The binder covers a patch of strands and neighbouring loops on signal peptidase I from an Acidimicrobiia bacterium, a surface where aromatic and aliphatic side chains lie among arginines. The binder itself is an 89-residue minibinder. Every structure and outcome described here is computed, not measured.

Target sequence: MSRLRLFLTAVSATVVGFLARYVARFEAVDASMAPTIRAGDYLVATRLTGSSSRSVPPSTLVVFPHPTEADMLLVKRVVAVAGDTVGIHGGRLSVNQTALAQPWAQGALAGKGDWKLGKGQMFVLSDNRTVDTADSRTFGPIDTRSGVWRVRFRYWPISRIGAIGD

Starting binder sequence: MSKFEKNIKTIIEFLEDVKENGGDADLELVFDAIRDFLKASRNSDKTSKKDKKKFKKLLKKFNKLKPGPDSDPIEYLDKLIKLFKKALK

The predicted pose of the binder on its target:
Amino acid sequence: MSRLRLFLTAVSATVVGFLARYVARFEAVDASMAPTIRAGDYLVATRLTGSSSRSVPPSTLVVFPHPTEADMLLVKRVVAVAGDTVGIHGGRLSVNQTALAQPWAQGALAGKGDWKLGKGQMFVLSDNRTVDTADSRTFGPIDTRSGVWRVRFRYWPISRIGAIGD
Amino acid sequence: MSKFEKNIKTIIEFLEDVKENGGDADLELVFDAIRDFLKASRNSDKTSKKDKKKFKKLLKKFNKLKPGPDSDPIEYLDKLIKLFKKALK
């Protein structure tokens, strides 16, 4: 009970108290972002506010509540933001009708669709496409008003500490 | 850029974001997160012997700056930012 304020797992009811926090710690619990983020990685993240969500750097890693399973937290990669269009066709990802290189991706991009992102929305994808996990291909764009944190650094395990994606 | 420089810049960017946008951020959580990051950086096999020495010295200075219950958030965060910017010189 006393360690709950210092560390958050990506599971269930303890999440509600953390949704109001600006700085939060997370433990990754699945392989949906491997090898970028592996199960057992400990992360620090900061909450995106209204204006900062518009200035999110390309390919930012974010933590957010699952849109339909509110006691579940996900970590995914932002590939598009408000005002963008996203297309997935024939294993290819396009943003604003331009193909987007995905050097982080593991496995083929399954699924198809077209999405237009509204105000406060982000389109997010798993890096690891060899496992069956949900992302915006399944639940559509996410809304930053429901709480989104930008991953800042990994501080455990010792062999993988540092900014993520450099 | 060295591992030391990369990690210190990461800390500065984090602190500047908390100062700008964090409102009433939990200063103890901020301190603990940075302390754990510095300790892991010092102890990593991927950190050069020279950089381990730099992390060790910096960690000693950092540990003296633990926040109190009455710490002013902006003043405290500025003090930390100043420490880490000086460490890049």
């Amino acid at each position: 009970m006393s360690r709950l304020r210092l560390f958050l797992t990506a599971v269930s009811a303890t999440v509600v108290g953390f949704l109001a926090r600006y700085v939060a710690r997370f433990e990754a619990v699945d392989a949906s972002m491997a090898p970028t983020i592996r199960a057992g990685d400990y992360l620090v993240a900061t909450r995106l506010t209204g204006s900062s969500s518009r200035s999110v750097p390309p390919s930012t890693l974010v933590v957010f509540p699952h849109p339909t399973e509110a006691d579940m937290l996900l970590v995914k990669r932002v590939v598009a933001v408000a005002g963008d269009t996203v297309g997935i066709h024939g294993g290819r990802l396009s943003v604003n009708q331009t193909a987007l290189a995905q050097p982080w991706a593991q496995g083929a991009l399954a699924g198809k669709g077209d999405w237009k992102l509204g105000k406060g929305q982000m389109f997010v994808l798993s890096d690891n496409r060899t496992v069956d996990t949900a992302d915006s291909r399944t639940f559509g764009p996410i809304d930053t008003r429901s709480g989104v944190w930008r991953v800042r650094f990994r501080y455990w395990p010792i062999s993988r500490i540092g900014a993520i994606g450099d | 850029m060295s591992k030391f420089e990369k990690n210190i810049k990461t800390i500065i960017e984090f602190l500047e974001d908390v100062k700008e946008n964090g409102g009433d951020a939990d200063l103890e959580l901020v301190f603990d997160a940075i302390r754990d990051f510095l300790k892991a950086s010092r102890n990593s096999d991927k950190t050069s012997k020279k950089d381990k020495k730099k992390f060790k010295k910096l960690l000693k200075k950092f540990n003296k700056l633990k926040p109190g219950p009455d710490s002013d958030p902006i003043e405290y965060l500025d003090k930390l930012i100043k420490l880490f910017k000086k460490a890049l010189k």

At the start, the binder's first helix lays F14 across target V23, V44, T46, R152 and F153, while binder D17 pairs with target R152. The second helix brings F37 against target F153, Y155 and G162. Each variant is made from the incumbent, the best design so far, and compared with it.

Could you help me understand how D17F affects recognition of the target?

Result: Predicted recognition suffers badly, and the starting design stays. In the first helix, D17 hydrogen-bonds to target Y22 and T46 and forms a salt bridge with R152. Phenylalanine can supply neither kind of interaction, and the variant cannot be placed reliably on the target, which suggests that this polar network helps anchor the binder.

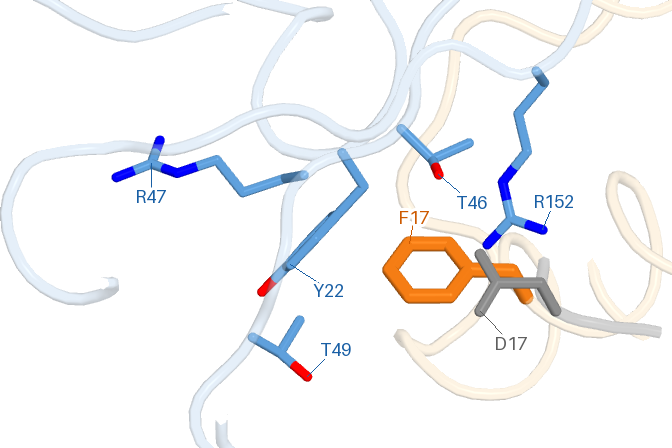
Binder mutation D17F, with the old side chain in gray, the new one in orange, and target Y22, T46, R47, T49 and R152 in blue. Each close-up shows one of several predicted models, with close polar atoms joined by dashes; the text goes by what most predictions agree on, which may be fewer bonds.

Is the N43K variant worth pursuing for binding?

Result: Yes, it is predicted to bind better and becomes the incumbent. At the end of the second helix, N43 only grazes target I158, whereas lysine rests against it. The longer hydrocarbon stem of lysine probably covers this nonpolar loop residue while leaving the charged tip in water.

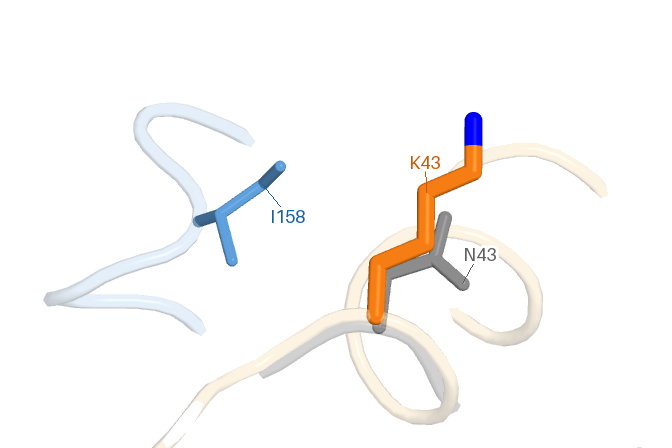
Binder mutation N43K beside target I158.

Where does L29K belong: stronger binder, weaker binder, or no change?

Result: No appreciable change is predicted, so leucine stays. In the second helix, L29 lies against target V23 and R25. Lysine touches target T9 instead and approaches the like charge of target R21. Elsewhere, hydrogen bonds appear from the backbone of binder D32 to target R25 and from binder S44 to the backbone of target I158. Gains and losses may cancel.

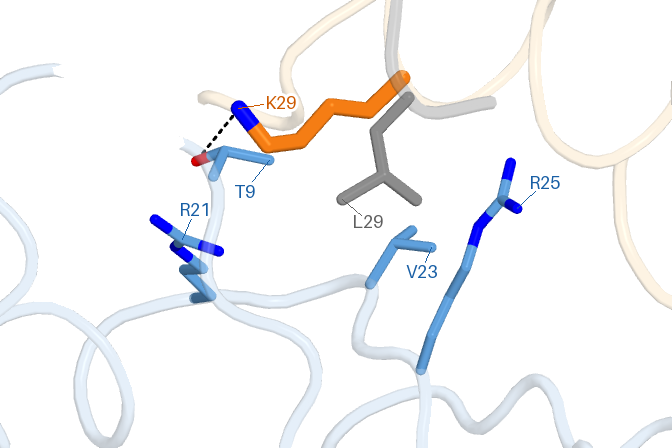
Binder mutation L29K with target T9, R21, V23 and R25.

What does F37Y do to the binder's recognition of the target?

Result: Recognition is predicted to suffer, and F37 is kept. The phenylalanine sits among target F153, Y155, I161 and G162. Tyrosine retains these neighbours and adds R154, so lost contacts do not explain the decline. Its hydroxyl may be costly to bury in a largely nonpolar site.

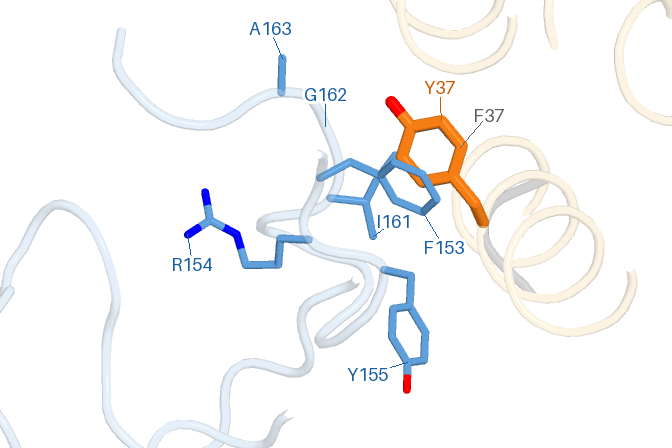
Binder mutation F37Y with target F153, R154, Y155, I161, G162 and A163.

For binding, is A40N worth taking further?

Result: Yes, modelled binding improves, and A40N joins N43K in the incumbent. Alanine at this second-helix position touches only target I161. Asparagine keeps that contact, reaches I158 and hydrogen-bonds to the backbone of Y155, while binder F37 gains contact with target R154. A modestly larger, polar side chain seems to fit where the target's strand gives way to a loop.

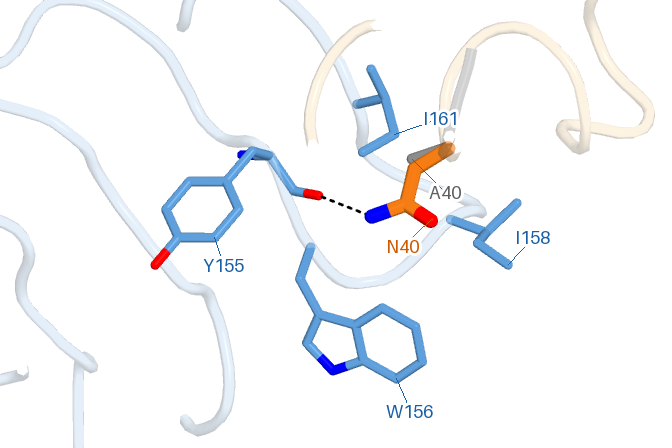
Binder mutation A40N with target Y155, W156, I158 and I161.

Does V18I sort as a stronger binder, a weaker binder, or no change?

Result: Essentially no change is expected, and valine remains. Both side chains reach from the first helix to target Y22 and V23, while binder L29 loses contact with target R25 in the variant. The extra carbon appears to be tolerated without finding a new partner.

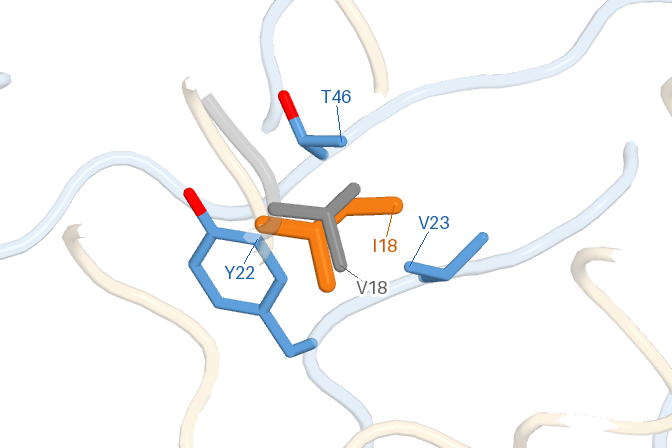
Binder mutation V18I with target Y22, V23 and T46.

Can you explain the effect of D70E on recognition?

Result: Computed recognition looks essentially the same, so the incumbent stands. Binder position 70 lies in a loop, where neither acid makes lasting contact with the target. Binder L29 again parts from target R25, apparently at little cost.

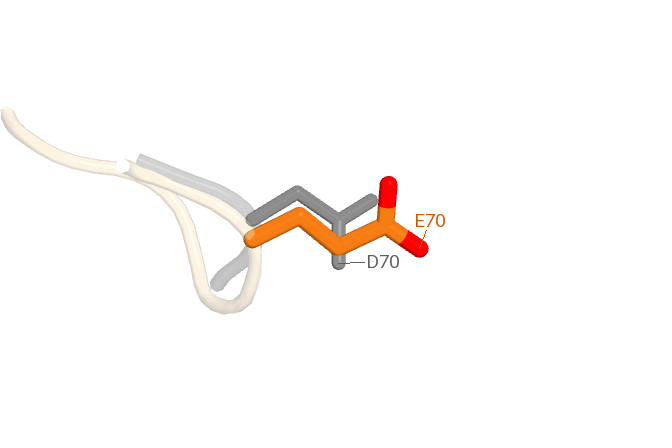
Binder mutation D70E, with no target residue near enough to draw.

Does E13Q merit pursuing for binding?

Result: Not for binding, which is predicted to be about unchanged, and E13 stays. This first-helix glutamate only brushes target R152, and glutamine has no persistent partner. Removing the charge seems to matter little, even with an arginine nearby.

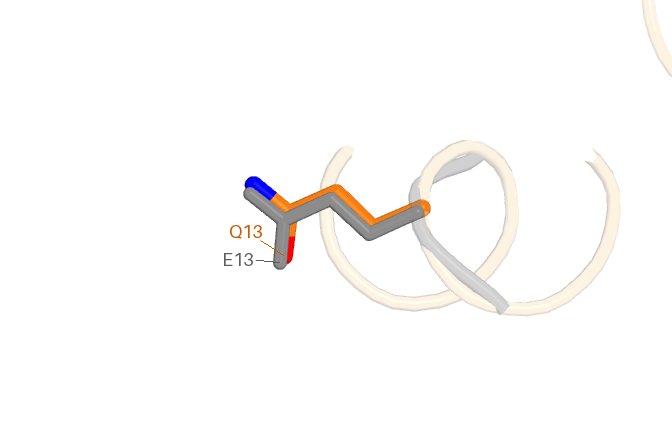
Binder mutation E13Q, with no target residue close enough to show.

Which bin fits V18A: stronger, weaker, or unchanged?

Result: It is a much weaker binder in the prediction and is dropped. Valine nestles against target Y22 and V23, but alanine scarcely reaches V23. Binder N21 gains contact and a hydrogen bond with target T49, evidently without making up the loss. Together with V18I, this suggests that position 18 needs at least the nonpolar bulk of valine.

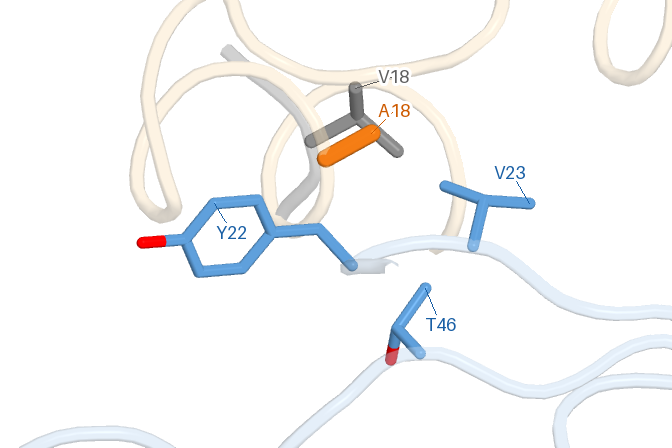
Binder mutation V18A with target Y22, V23 and T46.

How well does the binder recognise the target with F37E?

Result: Modelled recognition suffers severely, and the incumbent is retained. Binder F37 is surrounded by target F153, R154, Y155, I161 and G162, whereas the glutamate variant has no dependable bound arrangement. Glutamate would remove the ring and put a charge among mostly nonpolar groups, plausibly a harsher form of the problem with tyrosine.

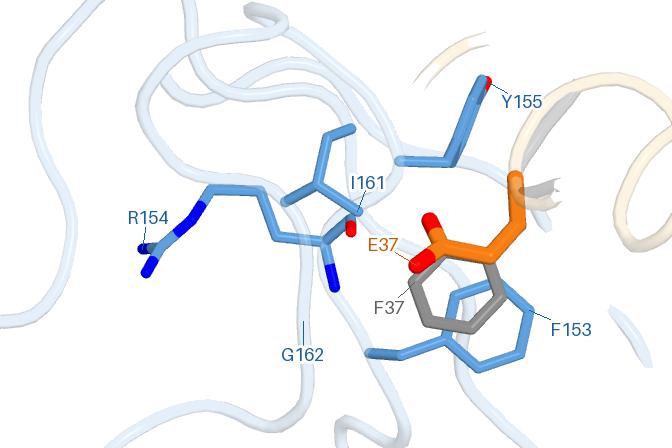
Binder mutation F37E, laid onto the earlier design's pose, with target F153, R154, Y155, I161 and G162.

Is there a binding case for pursuing A33Q?

Result: No, it is predicted to bind far worse and is set aside. From the second helix, A33 just reaches target R25, V44 and F153. Glutamine presses against R25 and V44, but binder V18 loses target V23, and binder D36 loses its salt bridge to target R25 and its contact with Y155. A polar amide may be poorly suited to the nonpolar surface around target V44.

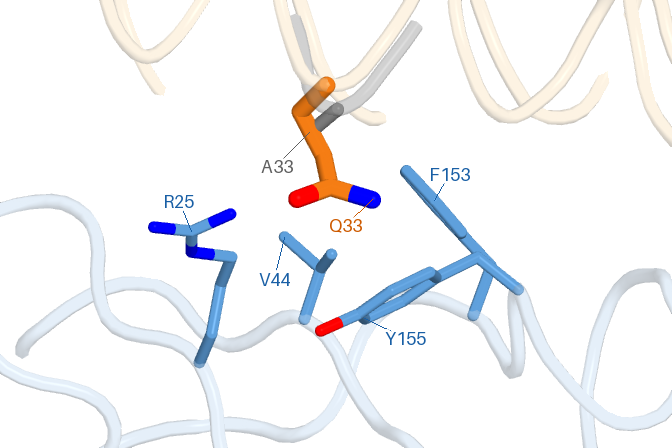
Binder mutation A33Q with target R25, V44, F153 and Y155.

Do K3E, E13N, V18A and A33L together give a stronger binder, a weaker binder, or no change?

Result: A weaker binder is predicted, and none is kept. Binder position 3 loses a faint touch on target I161, N13 gains a hydrogen bond to target R152, and A18 only skims target Y22. Binder L33 meets target R25 and V44, while D36 loses target R25 and Y155, and F37 loses target R154. V18A, harmful alone, is a likely contributor, but the effect of leucine cannot be separated from the rest.

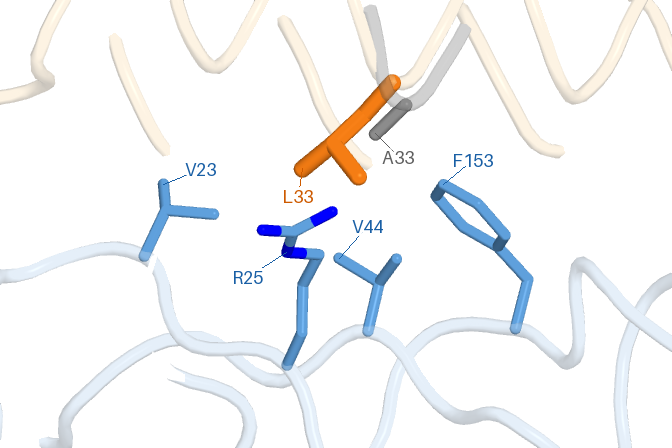
Binder mutation A33L with target V23, R25, V44 and F153.

Could you walk me through the effect of A33I on recognition?

Result: Predicted recognition improves, and A33I enters the incumbent. Isoleucine turns alanine's glancing contacts with target R25, V44 and F153 into close packing. Its branched, nonpolar shape probably suits the site, and it engages F153, which neither glutamine nor leucine does. Binder F37 loses target R154, and D36 again loses target R25 and Y155, so the broken salt bridge alone is unlikely to explain the A33Q result.

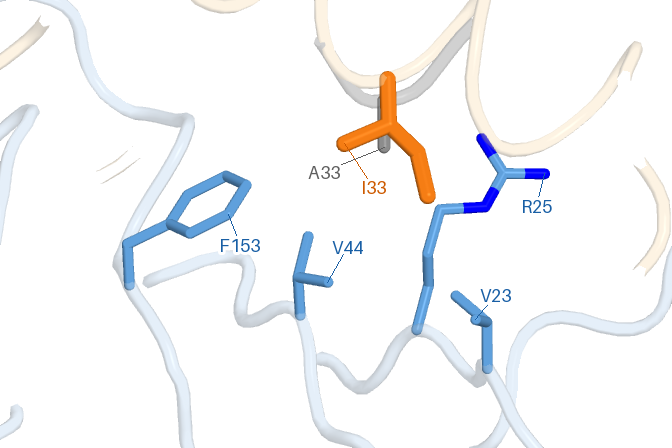
Binder mutation A33I with target V23, R25, V44 and F153.

Is the variant combining N7Q, L15A, R35Q and S44N worth pursuing?

Result: Yes, it is expected to bind better, and all four mutations carry forward. In the first helix, Q7 replaces a light touch on target G162 with a hydrogen bond to the backbone of I161. In a binder loop, N44 leans on target I158 and hydrogen-bonds to its backbone, where serine only grazes I158 and I161. Binder positions 15 and 35 have no stable target contact before or after.

Meanwhile, binder I11 gains target F153, K3 loses a hydrogen bond to the backbone of target I161, and N40 loses its bond to target Y155 and its contact with I161. The new backbone bonds may help, but no single mutation can be credited.

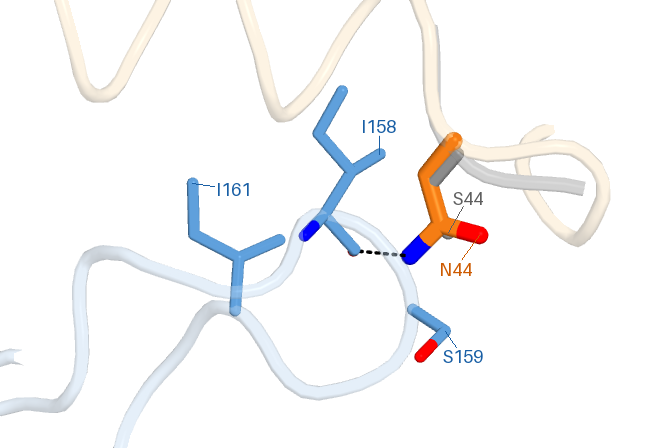
Binder mutation S44N with target I158, S159 and I161.

How would you sort the combination of D17Y, I33F, F37V and S41M: stronger, weaker, or unchanged?

Result: It is computed to be far weaker and is discarded. No trustworthy complex emerges, so its contacts are unknown. The mutations remove the acid paired with target R152, put a ring where isoleucine fits, shrink the side chain beside target F153 and Y155, and enlarge a serine that hardly reaches target I161. Earlier variants make binder positions 17 and 37 suspects, though the blame cannot be divided.

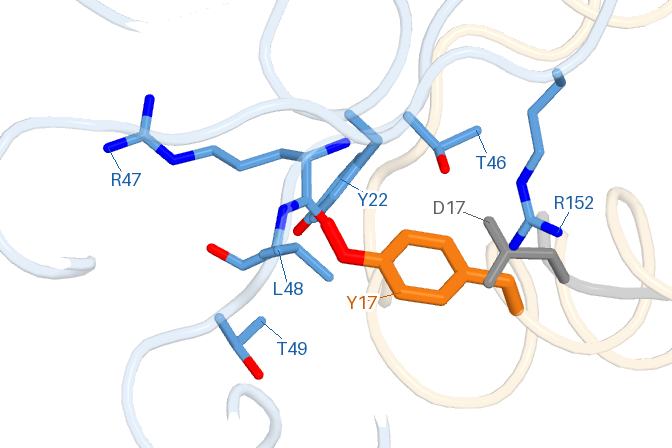
Binder mutation D17Y with target Y22, T46, R47, L48, T49 and R152.

What happens to recognition with K43I?

Result: Recognition falls sharply in the prediction, so lysine stays. Both side chains lie against target I158, and the contact that disappears is elsewhere, between binder I11 and target F153. The contacts do not readily explain so large a drop. Lysine may suit this helix end better than a rigid, branched side chain does.

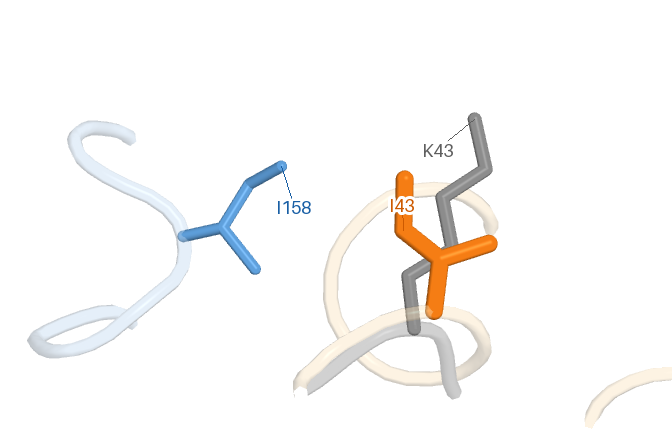
Binder mutation K43I beside target I158.

Would N40R be worth following up for binding?

Result: No, modelled binding is worse, and N40 remains. In the incumbent, asparagine touches only target I158. Arginine adds I161 and a hydrogen bond to the backbone of Y155, while binder T10 gains target A163 and F14 gains target R152. However, binder F37 loses target Y155 and K43 loses target I158. The long, charged side chain may disturb neighbouring contacts that matter more than those it adds.

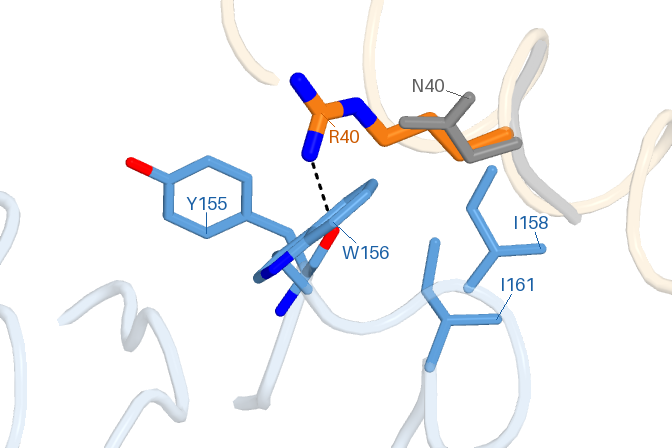
Binder mutation N40R with target Y155, W156, I158 and I161.

The best design overall carries N7Q, L15A, A33I, R35Q, A40N, N43K and S44N. It is predicted to bind far better than the starting design, and its interface is modelled with confidence.

Final binder sequence: MSKFEKQIKTIIEFAEDVKENGGDADLELVFDIIQDFLKNSRKNDKTSKKDKKKFKKLLKKFNKLKPGPDSDPIEYLDKLIKLFKKALK

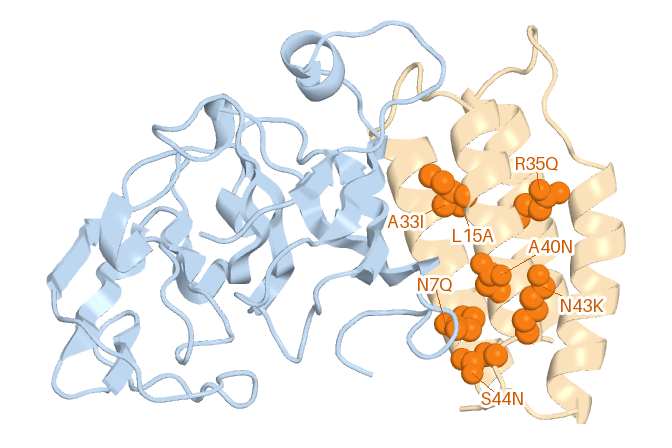
The whole final complex, with the target in pale blue, the binder in pale orange, and side chains that differ from the start as orange spheres.

What does this target want from a binder?

The predictions favor a nonpolar core over target Y22, V23, V44, F153 and Y155. On the binder, that means phenylalanine at 37, isoleucine at 33, and valine or isoleucine at 18. Binder F14 also lies in this core, although no variant tests it. Beside the core, they favor aspartate at 17 to engage target Y22, T46 and R152.

Along the target loop bearing I158 and I161, the predictions favor asparagine at binder position 40 and lysine at 43. Glutamine at 7 and asparagine at 44 bond to that loop's backbone, but are supported only as part of a group. The single mutations tried at binder positions 13, 29 and 70 make little difference.

The changes to avoid, by these predictions, are an aromatic ring at binder position 17, alanine at 18, glutamine at 33, a hydroxyl or negative charge at 37, arginine at 40 and isoleucine at 43. Added contacts alone are a poor guide, since the favored side chains appear to match their site in size, shape and polarity.